The target is a class I SAM-dependent methyltransferase from Paenibacillus.

Target sequence: MLVRDIEKALLHSEQQGYGFGPMSLSKGALVHLTRRMENGEGGEPLHVLELGGGQSTLFWRSLLALELLAVKVTTLEHQPTWAGELQTRVEGQPIRVVRQPLKQIGDEDWERLFADPDQAAGLWERIGGEVPESQYGHYTIRNTFYGDVASMMPAPQSIDAMIVDGPHGNGRSLAYPLFAPALKTGALVLIDDFDHYPFLADLGRIFRYEELYREIIGDKHWVLARVAERKPTPGV

Starting minibinder: MARRKGIEFSFEEVPYTGQPILLAIVPPGVENPDRYALEYARERGYDYDFLIEEYDEDANVIRKRYYIKRR

In silico complex, binder last:
């Protein structure tokens, strides 16, 4: 997309939303992501998987409302009130906000998911324990992710861009094995707070990838990658 | 102050929104240009918003556009 069109969408989303604050995905991340996105000659929508809802969800709404980029968005959000509010604000657009409770696994199950991405979603249905909502805000919560991926699993090789901005803790990396079958070759992966945990190293367990851009300015730390082929599944 | 490091600073606007932009023309070999630019903006009452940069091959400089906003 042209930067001037992205600037218009950013402004529109601020006028129609909550504004970009310290806890939201940064404008820079959205600019650098969407600069690399364009519809093909057939005009088919780009598919976006958004992990964690917020002002960025309304940015997708603004791109659609201004007819600047044709996208279809699925947003996972764990806070029930927030998910409901976002869904109301994007109603009538091809944006689906899916509320999901979080669940937690042990390190052994974590390694099982990474060892076999093709079976990871099926295994995920059978493992893990419920996380009380009072714990969702614990920024160091371990091995925790959206609990019902099967209910919304995208079609194989269908996702053009994945945004990793939720939930709290190291568990964001579970996006990689769980959604590996759904990501296109060449899909863009935007990782917020990439230096809080080994989120890039974890991505590299599943995919070969190219780092396209990173920002570490003030409190805004994020990286944009393009995934290539999947790495061979290790022997064990 | 910025000129001391060889960085030329000037101001632009986003035509549609009126948002101010701090343009930094950065020659080769300058260390930590982002730090100097953010200091320059903060001294004038602006906070950093986001950065777009491009290499100008003909001039052999990096053009860094810091979108900024009033504190």
């Amino acid at each position: 997309m042209l930067v001037r069109d992205i600037e218009k969408a950013l402004l529109h989303s601020e006028q129609q939303g909550y504004g970009f604050g310290p806890m939201s995905l940064s404008k820079g991340a959205l600019v650098h992501l969407t600069r690399r996105m364009e519809n093909g000659e057939g005009g088919e929508p780009l598919h976006v998987l958004e992990l964690g809802g917020g002002q960025s969800t309304l940015f997708w709404r603004s791109l659609l409302a201004l007819e600047l980029l044709a996208v279809k968005v699925t947003t996972l959000e764990h806070q029930p009130t927030w998910a409901g509010e976002l869904q109301t604000r994007v109603e009538g657009q091809p944006i689906r906000v899916v509320r999901q409770p979080l669940k937690q696994i042990g390190d052994e199950d974590w390694e099982r998911l990474f060892a076999d991405p093709d079976q990871a979603a099926g295994l995920w249905e059978r493992i893990g324990g419920e996380v009380p909502e009072s714990q969702y805000g614990h920024y160091t919560i371990r091995n925790t992710f959206y609990g019902d991926v099967a209910s919304m699993m995208p079609a194989p090789q269908s996702i053009d861009a994945m945004i990793v901005d939720g939930p709290h803790g190291n568990g964001r990396s579970l996006a990689y094995p769980l959604f590996a079958p759904a990501l296109k070759t060449g899909a863009l992966v935007l990782i917020d707070d990439f230096d809080h945990y080994p989120f890039l190293a974890d991505l590299g367990r599943i995919f070969r990838y190219e780092e396209l851009y990173r920002e570490i300015i003030g409190d805004k730390h994020w990286v944009l990658a393009r995934v290539a082929e999947r790495k061979p599944t290790p022997g064990v | 102050m910025a000129r001391r490091k060889g960085i030329e600073f000037s101001f632009e606007e986003v035509p549609y929104t009126g948002q101010p932009i701090l343009l930094a023309i950065v020659p080769p070999g300058v260390e930590n240009p982002d730090r100097y630019a953010l200091e320059y903006a903060r001294e004038r009452g602006y906070d950093y918003d986001f950065l777009i940069e491009e290499y100008d091959e003909d001039a052999n400089v990096i053009r860094k556009r810091y979108y900024i906003k009033r504190r």

All structures here are computed models, and all effects on binding are predicted from them rather than measured.

## Design 1: Y16D and F50Q

Mutating the starting binder with Y16D and F50Q reduces predicted binding. Originally, Tyr16 rests against target Lys8, and Phe50 covers a helical patch formed by target Leu10, Lys27, Gly28 and Val31. Neither polar replacement holds a steady contact, and the binder docks differently, suggesting that one or both rings help position it. The starting sequence remains the working design.

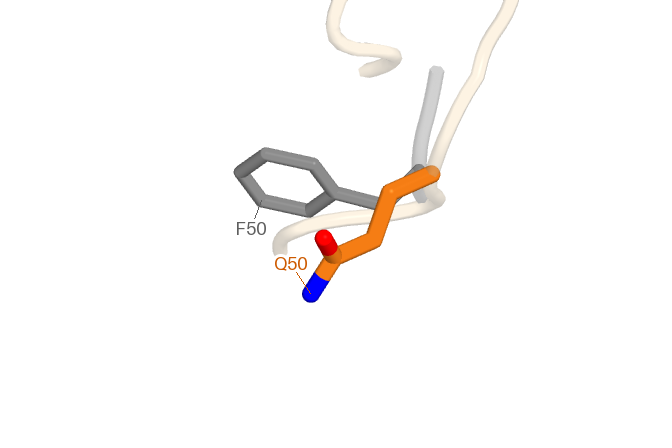
F50Q, with the old binder superimposed on the new pose; old side chains are gray, new ones orange and target residues blue, though none is near enough to appear here. The close-ups each come from a single predicted structure, whose polar contacts are dashed; the text counts only contacts that most of the models share.

## Design 2: D49L and F50Y

The D49L and F50Y pair is predicted to destabilize the complex greatly. Binder Asp49 normally forms a salt bridge with target Lys27, which uncharged leucine cannot do, while tyrosine keeps the ring at position 50. The variant cannot be placed reliably on the target, and the two effects cannot be separated here.

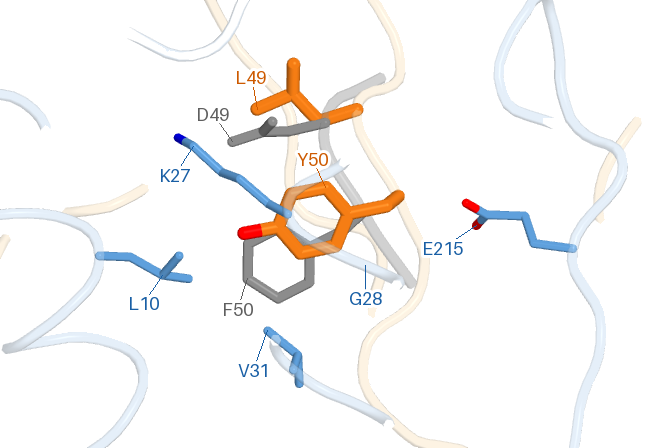
F50Y and D49L overlaid on the earlier pose, with target Leu10, Lys27, Gly28, Val31 and Glu215.

## Design 3: T17F and L51T

With T17F and L51T, the binder underperforms badly in silico. In the working design, Thr17 touches target Leu11 and Leu51 makes a backbone hydrogen bond to target His32. Such a bond need not depend on the side chain, and with no dependable model of the new complex, the cause stays unclear.

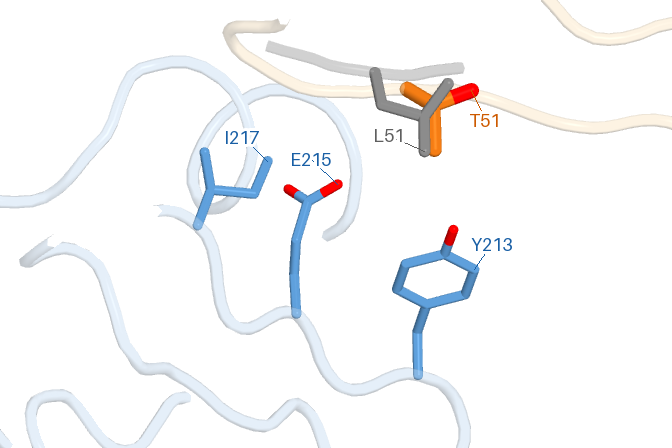
L51T, with target Tyr213, Glu215 and Ile217.

## Design 4: Y48I and F50L

Y48I with F50L is expected to give a much weaker binder. Binder Tyr48 lies against target Glu215 and Ile217 and hydrogen-bonds to the glutamate. Both replacements are hydrophobic, yet no convincing docking emerges, so greasiness alone seems a poor substitute for this pair of broad, flat rings.

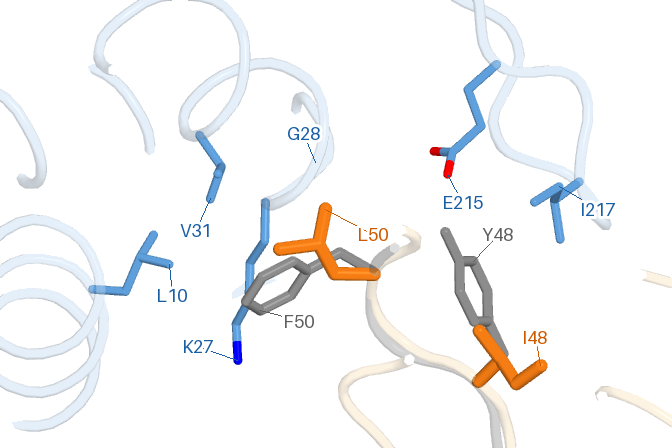
F50L and Y48I overlaid on the earlier pose, with target residues including Leu10, Val31, Glu215 and Ile217.

## Design 5: Y48A and E53Q

The design carrying Y48A and E53Q is far inferior by the score. Alanine removes both the ring and the hydroxyl that meet target Glu215. Glutamine could in principle keep the hydrogen bond from binder Glu53 to target Tyr213, making Y48A the likelier cause, but the binding mode is too uncertain to check.

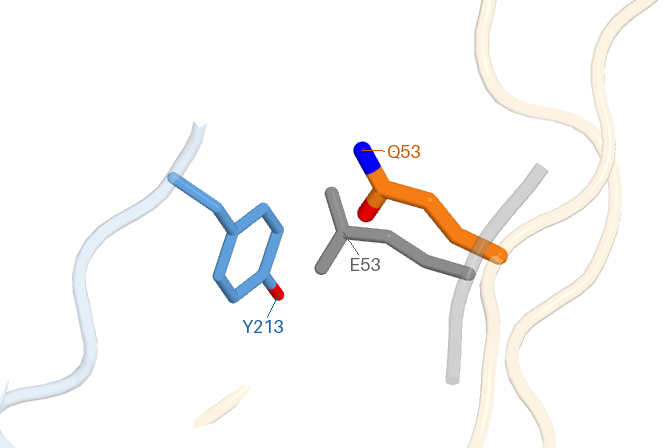
E53Q overlaid on the earlier pose, with target Tyr213.

## Design 6: Y48W and F50G

After Y48W and F50G, predicted binding is sharply reduced. Glycine leaves nothing to cover the target's Leu10 and Val31 and tends to loosen a strand, while tryptophan changes the size and hydrogen-bonding geometry of binder position 48. Either could explain why the binder finds no well-defined placement.

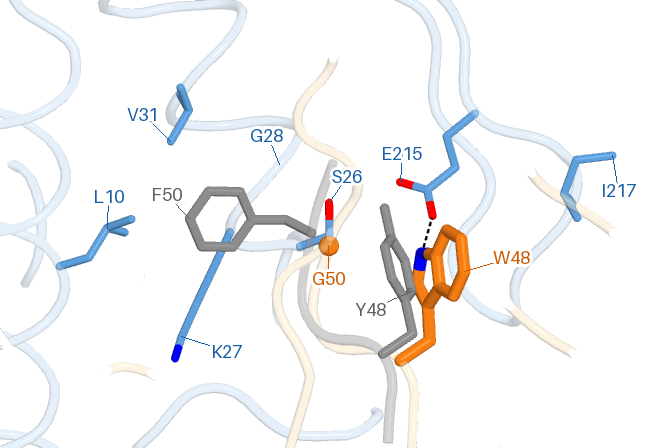
F50G and Y48W, with target residues including Leu10, Lys27, Val31, Glu215 and Ile217.

## Design 7: D34N and F50Y

The combination of D34N and F50Y outperforms the starting binder in silico. Tyr50 covers the same target patch as phenylalanine did, and Asn34, like the aspartate, only grazes target Ile217. Binder Glu53 loses its hydrogen bond to target Tyr213, so the contacts do not explain the gain. Since Tyr50 is tolerated here, D49L looks the likelier problem in design 2. Both D34N and F50Y enter the working design.

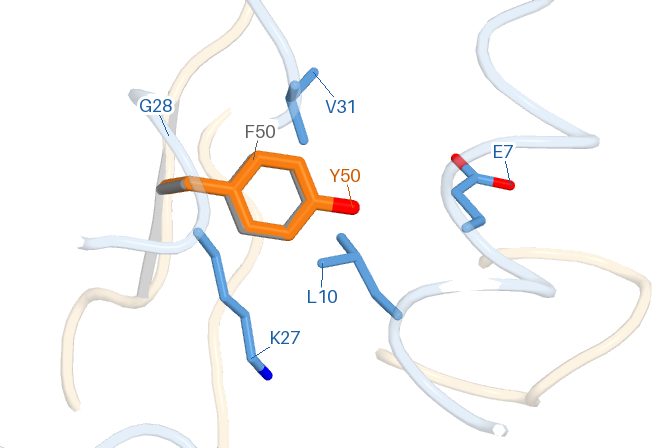
F50Y, with target Glu7, Leu10, Lys27, Gly28 and Val31.

## Design 8: V14N and L38M

Adding V14N and L38M is predicted to destabilize the complex severely. Asn14 hydrogen-bonds to target Glu7, where valine only packed, and Met38 gains firmer contact with target Ile217. Elsewhere, Glu7 trades its hydrogen bond with binder Tyr67 for one with Tyr50, binder Ile52 leaves target Val3 for His32, and binder Lys69 approaches the like-charged target Lys27. These shifts may outweigh the local gains.

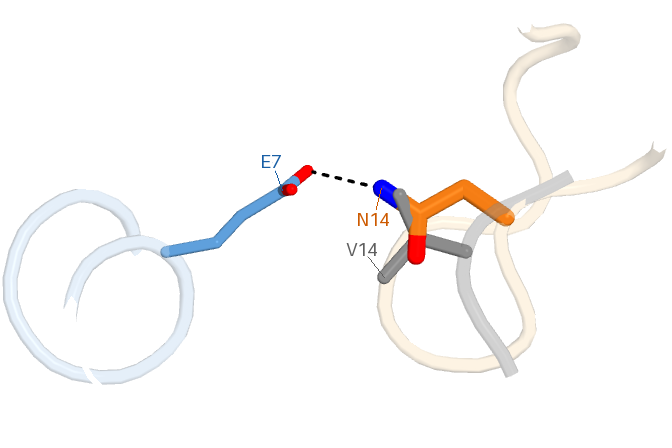
V14N, with target Glu7.

## Design 9: Y48M and Y50M

Y48M and Y50M together should make a much weaker binder, by the prediction. Flexible methionines replace the rings lying on the target's Glu215 and Val31 patches, and no reliable complex results. As in design 4, nonaromatic side chains appear unable to stand in for the pair.

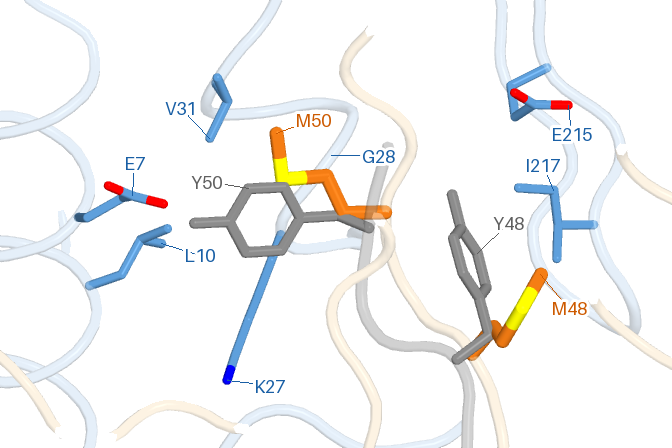
Y50M and Y48M, with target residues including Leu10, Val31, Glu215 and Ile217.

## Design 10: D49L and Y50F

Combining D49L with Y50F leaves predicted binding greatly reduced. Leu49 gives up both packing and the salt bridge with target Lys27, and Phe50 no longer reaches target Leu10. New contacts with target Tyr213, Ile217 and Gly218 do not compensate. Both designs containing D49L fare poorly, which suggests that the charge pair matters.

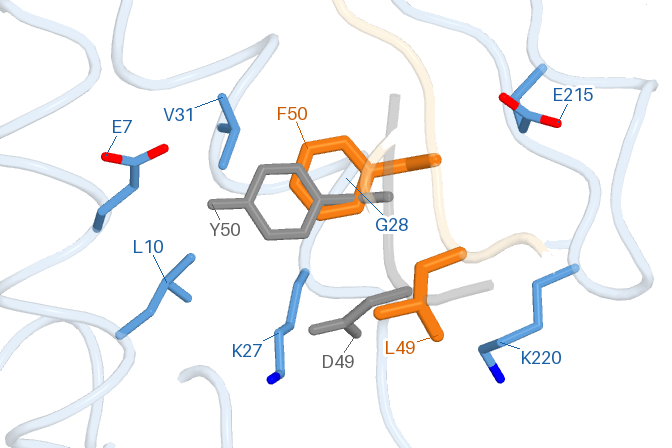
Y50F and D49L, with target residues including Leu10, Lys27, Gly28 and Val31.

## Design 11: Y48F and Y67K

The Y48F and Y67K variant underperforms by a wide margin in silico. Phe48 still lies on target Glu215 and Ile217 but loses the hydrogen bond and the contact with target Lys220. Lys67 forms a salt bridge with target Glu7, replacing tyrosine's hydrogen bond and packing. Although binder Tyr16 and Tyr50 now bond to Glu7, the new polar contacts apparently cannot repay the losses.

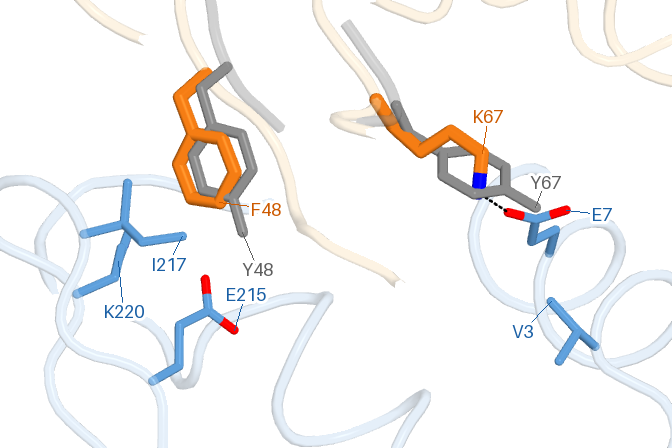
Y48F and Y67K, with target Val3, Glu7, Glu215, Ile217 and Lys220.

## Design 12: T17Y and N34F

Introducing T17Y and N34F gives a design far inferior by the score. Tyr17 reaches target Lys8 as well as Leu11, and Phe34 settles against target Ile217. However, binder Val14 loses target Glu7 and binder Tyr50 loses target Leu10. The added bulk may create contacts at the expense of the existing fit.

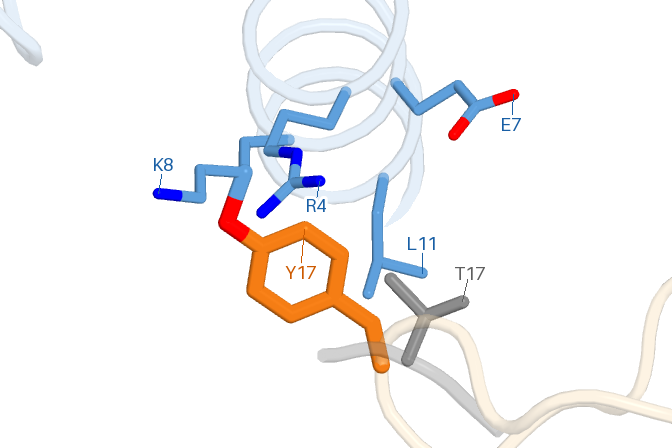
T17Y, with target Arg4, Glu7, Lys8 and Leu11.

## Design 13: V14S and R65T

V14S with R65T is predicted to stabilize the complex. Ser14 replaces valine's packing with a hydrogen bond to target Glu7, which binder Thr17 now also touches. Unlike in design 8, binder Tyr67 keeps its own bond, so a small hydroxyl may suit this carboxylate without displacing its other partners. Position 65 makes no lasting target contact before or after, though it could contribute indirectly. The working design takes both mutations.

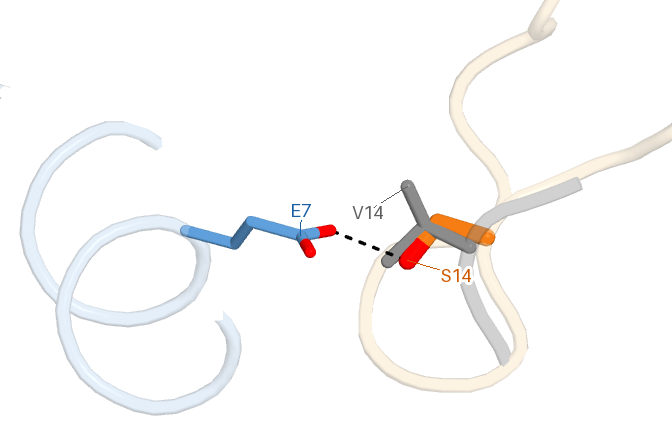
V14S, with target Glu7.

## Design 14: N34Q and Y67R

With N34Q and Y67R, the design is expected to be a far weaker binder. Gln34 only brushes target Ile217, where Asn34 packs in the working design. Arg67 forms a salt bridge with target Glu7, which gains a hydrogen bond from binder Tyr50 but loses the one from Ser14. Echoing design 11, a positive charge seems a poor exchange for Tyr67, although neither mutation is tested alone.

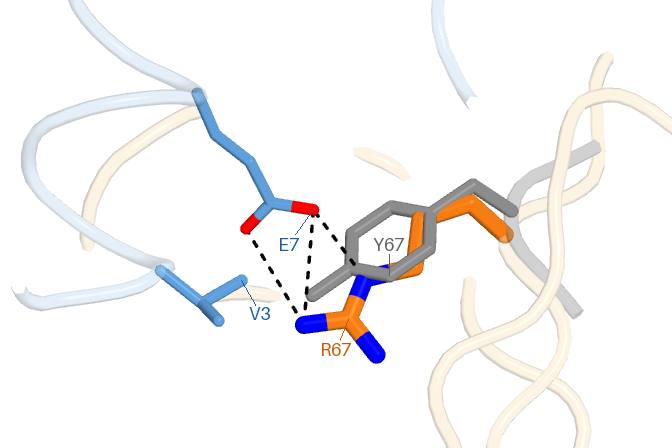
Y67R, with target Val3 and Glu7.

## Design 15: N34S and Y50F

Predicted binding is reduced by N34S and Y50F. Ser34 still touches target Ile217, now joined by binder Leu38, and Phe50 keeps all of tyrosine's packing partners. The contacts offer no clear explanation, but the result fits a preference for tyrosine at 50, asparagine at 34, or both.

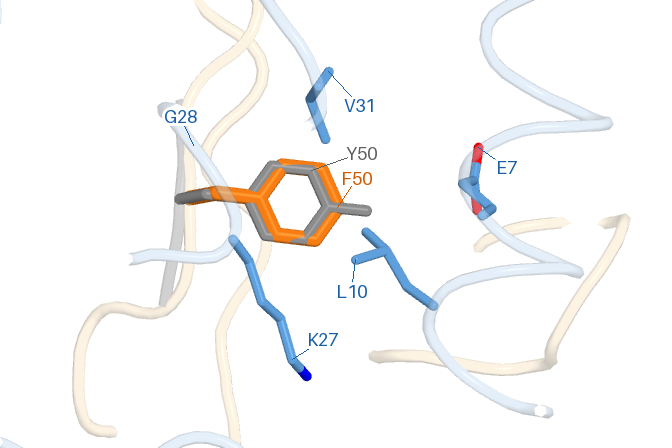
Y50F, with target Glu7, Leu10, Lys27, Gly28 and Val31.

## Design 16: P15E and I62M

P15E and I62M leave predicted binding essentially unchanged. Neither binder position, 15 in a loop or 62 in a strand, engages the target consistently before or after, which probably explains the tolerance. The mutations are not carried forward.

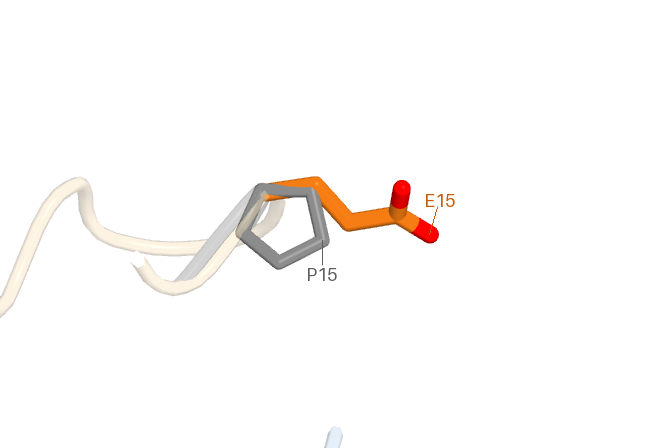
P15E, with no target residue near enough to draw.

## Design 17: Y16W and Y50L

The Y16W and Y50L pair greatly underperforms the working design in silico. Tryptophan enlarges a loop residue that now rests on target Arg4, and leucine removes the ring over target Leu10 and Val31. No trustworthy docking is found, consistent with the poor showing of every design lacking a ring at binder position 50.

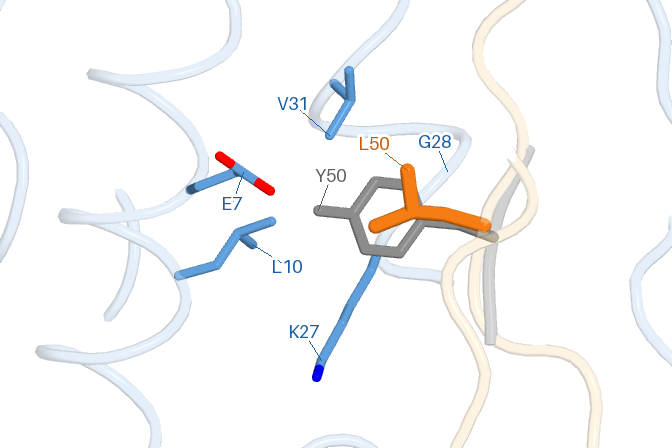
Y50L, with target Glu7, Leu10, Lys27, Gly28 and Val31.

## What the predictions favor

Design 13 is the best overall. It carries V14S, D34N, F50Y and R65T, is far superior to the start by the score, and has a confidently modelled interface.

Final sequence: MARRKGIEFSFEESPYTGQPILLAIVPPGVENPNRYALEYARERGYDYDYLIEEYDEDANVIRKTYYIKRR

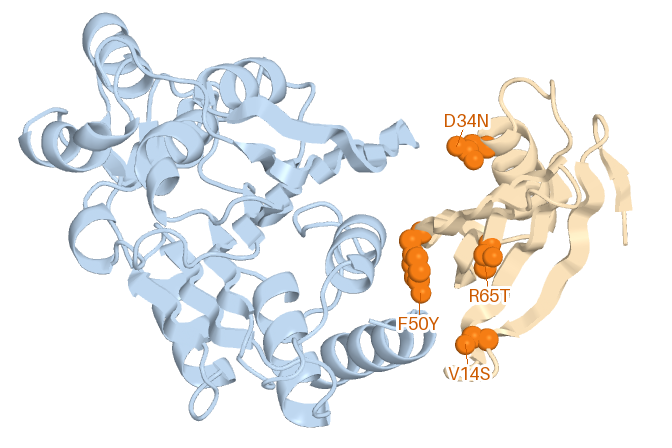
The final complex, with the target pale blue, the binder pale orange and side chains that differ from the start as orange spheres.

Because the mutations come in pairs, preferences at single positions are inferences. The predictions favor a binder strand presenting two aromatic rings with an acid between them. Tyr48 lies across target Glu215, Ile217 and Lys220 and hydrogen-bonds to the glutamate, Asp49 pairs with target Lys27, and Tyr50 covers target Leu10, Lys27, Gly28 and Val31. Further along that strand, the Leu51 backbone bonds to target His32, hydrophobic Ile52 meets target Val3 and Val31, and Glu53 rests on target Tyr213.

Around target Glu7, the favored partners are neutral hydroxyls, a small one on Ser14 and an aromatic one on Tyr67. Binder Tyr16, Thr17 and Asn34 add packing against target Arg4, Leu11 and Ile217, respectively.

The predictions argue against replacing binder Tyr48, removing the charge at 49 or the ring at 50, putting a positive residue at 67, or enlarging 17 and 34 together. An added contact offers little predicted benefit when it comes with the loss of well-placed ones.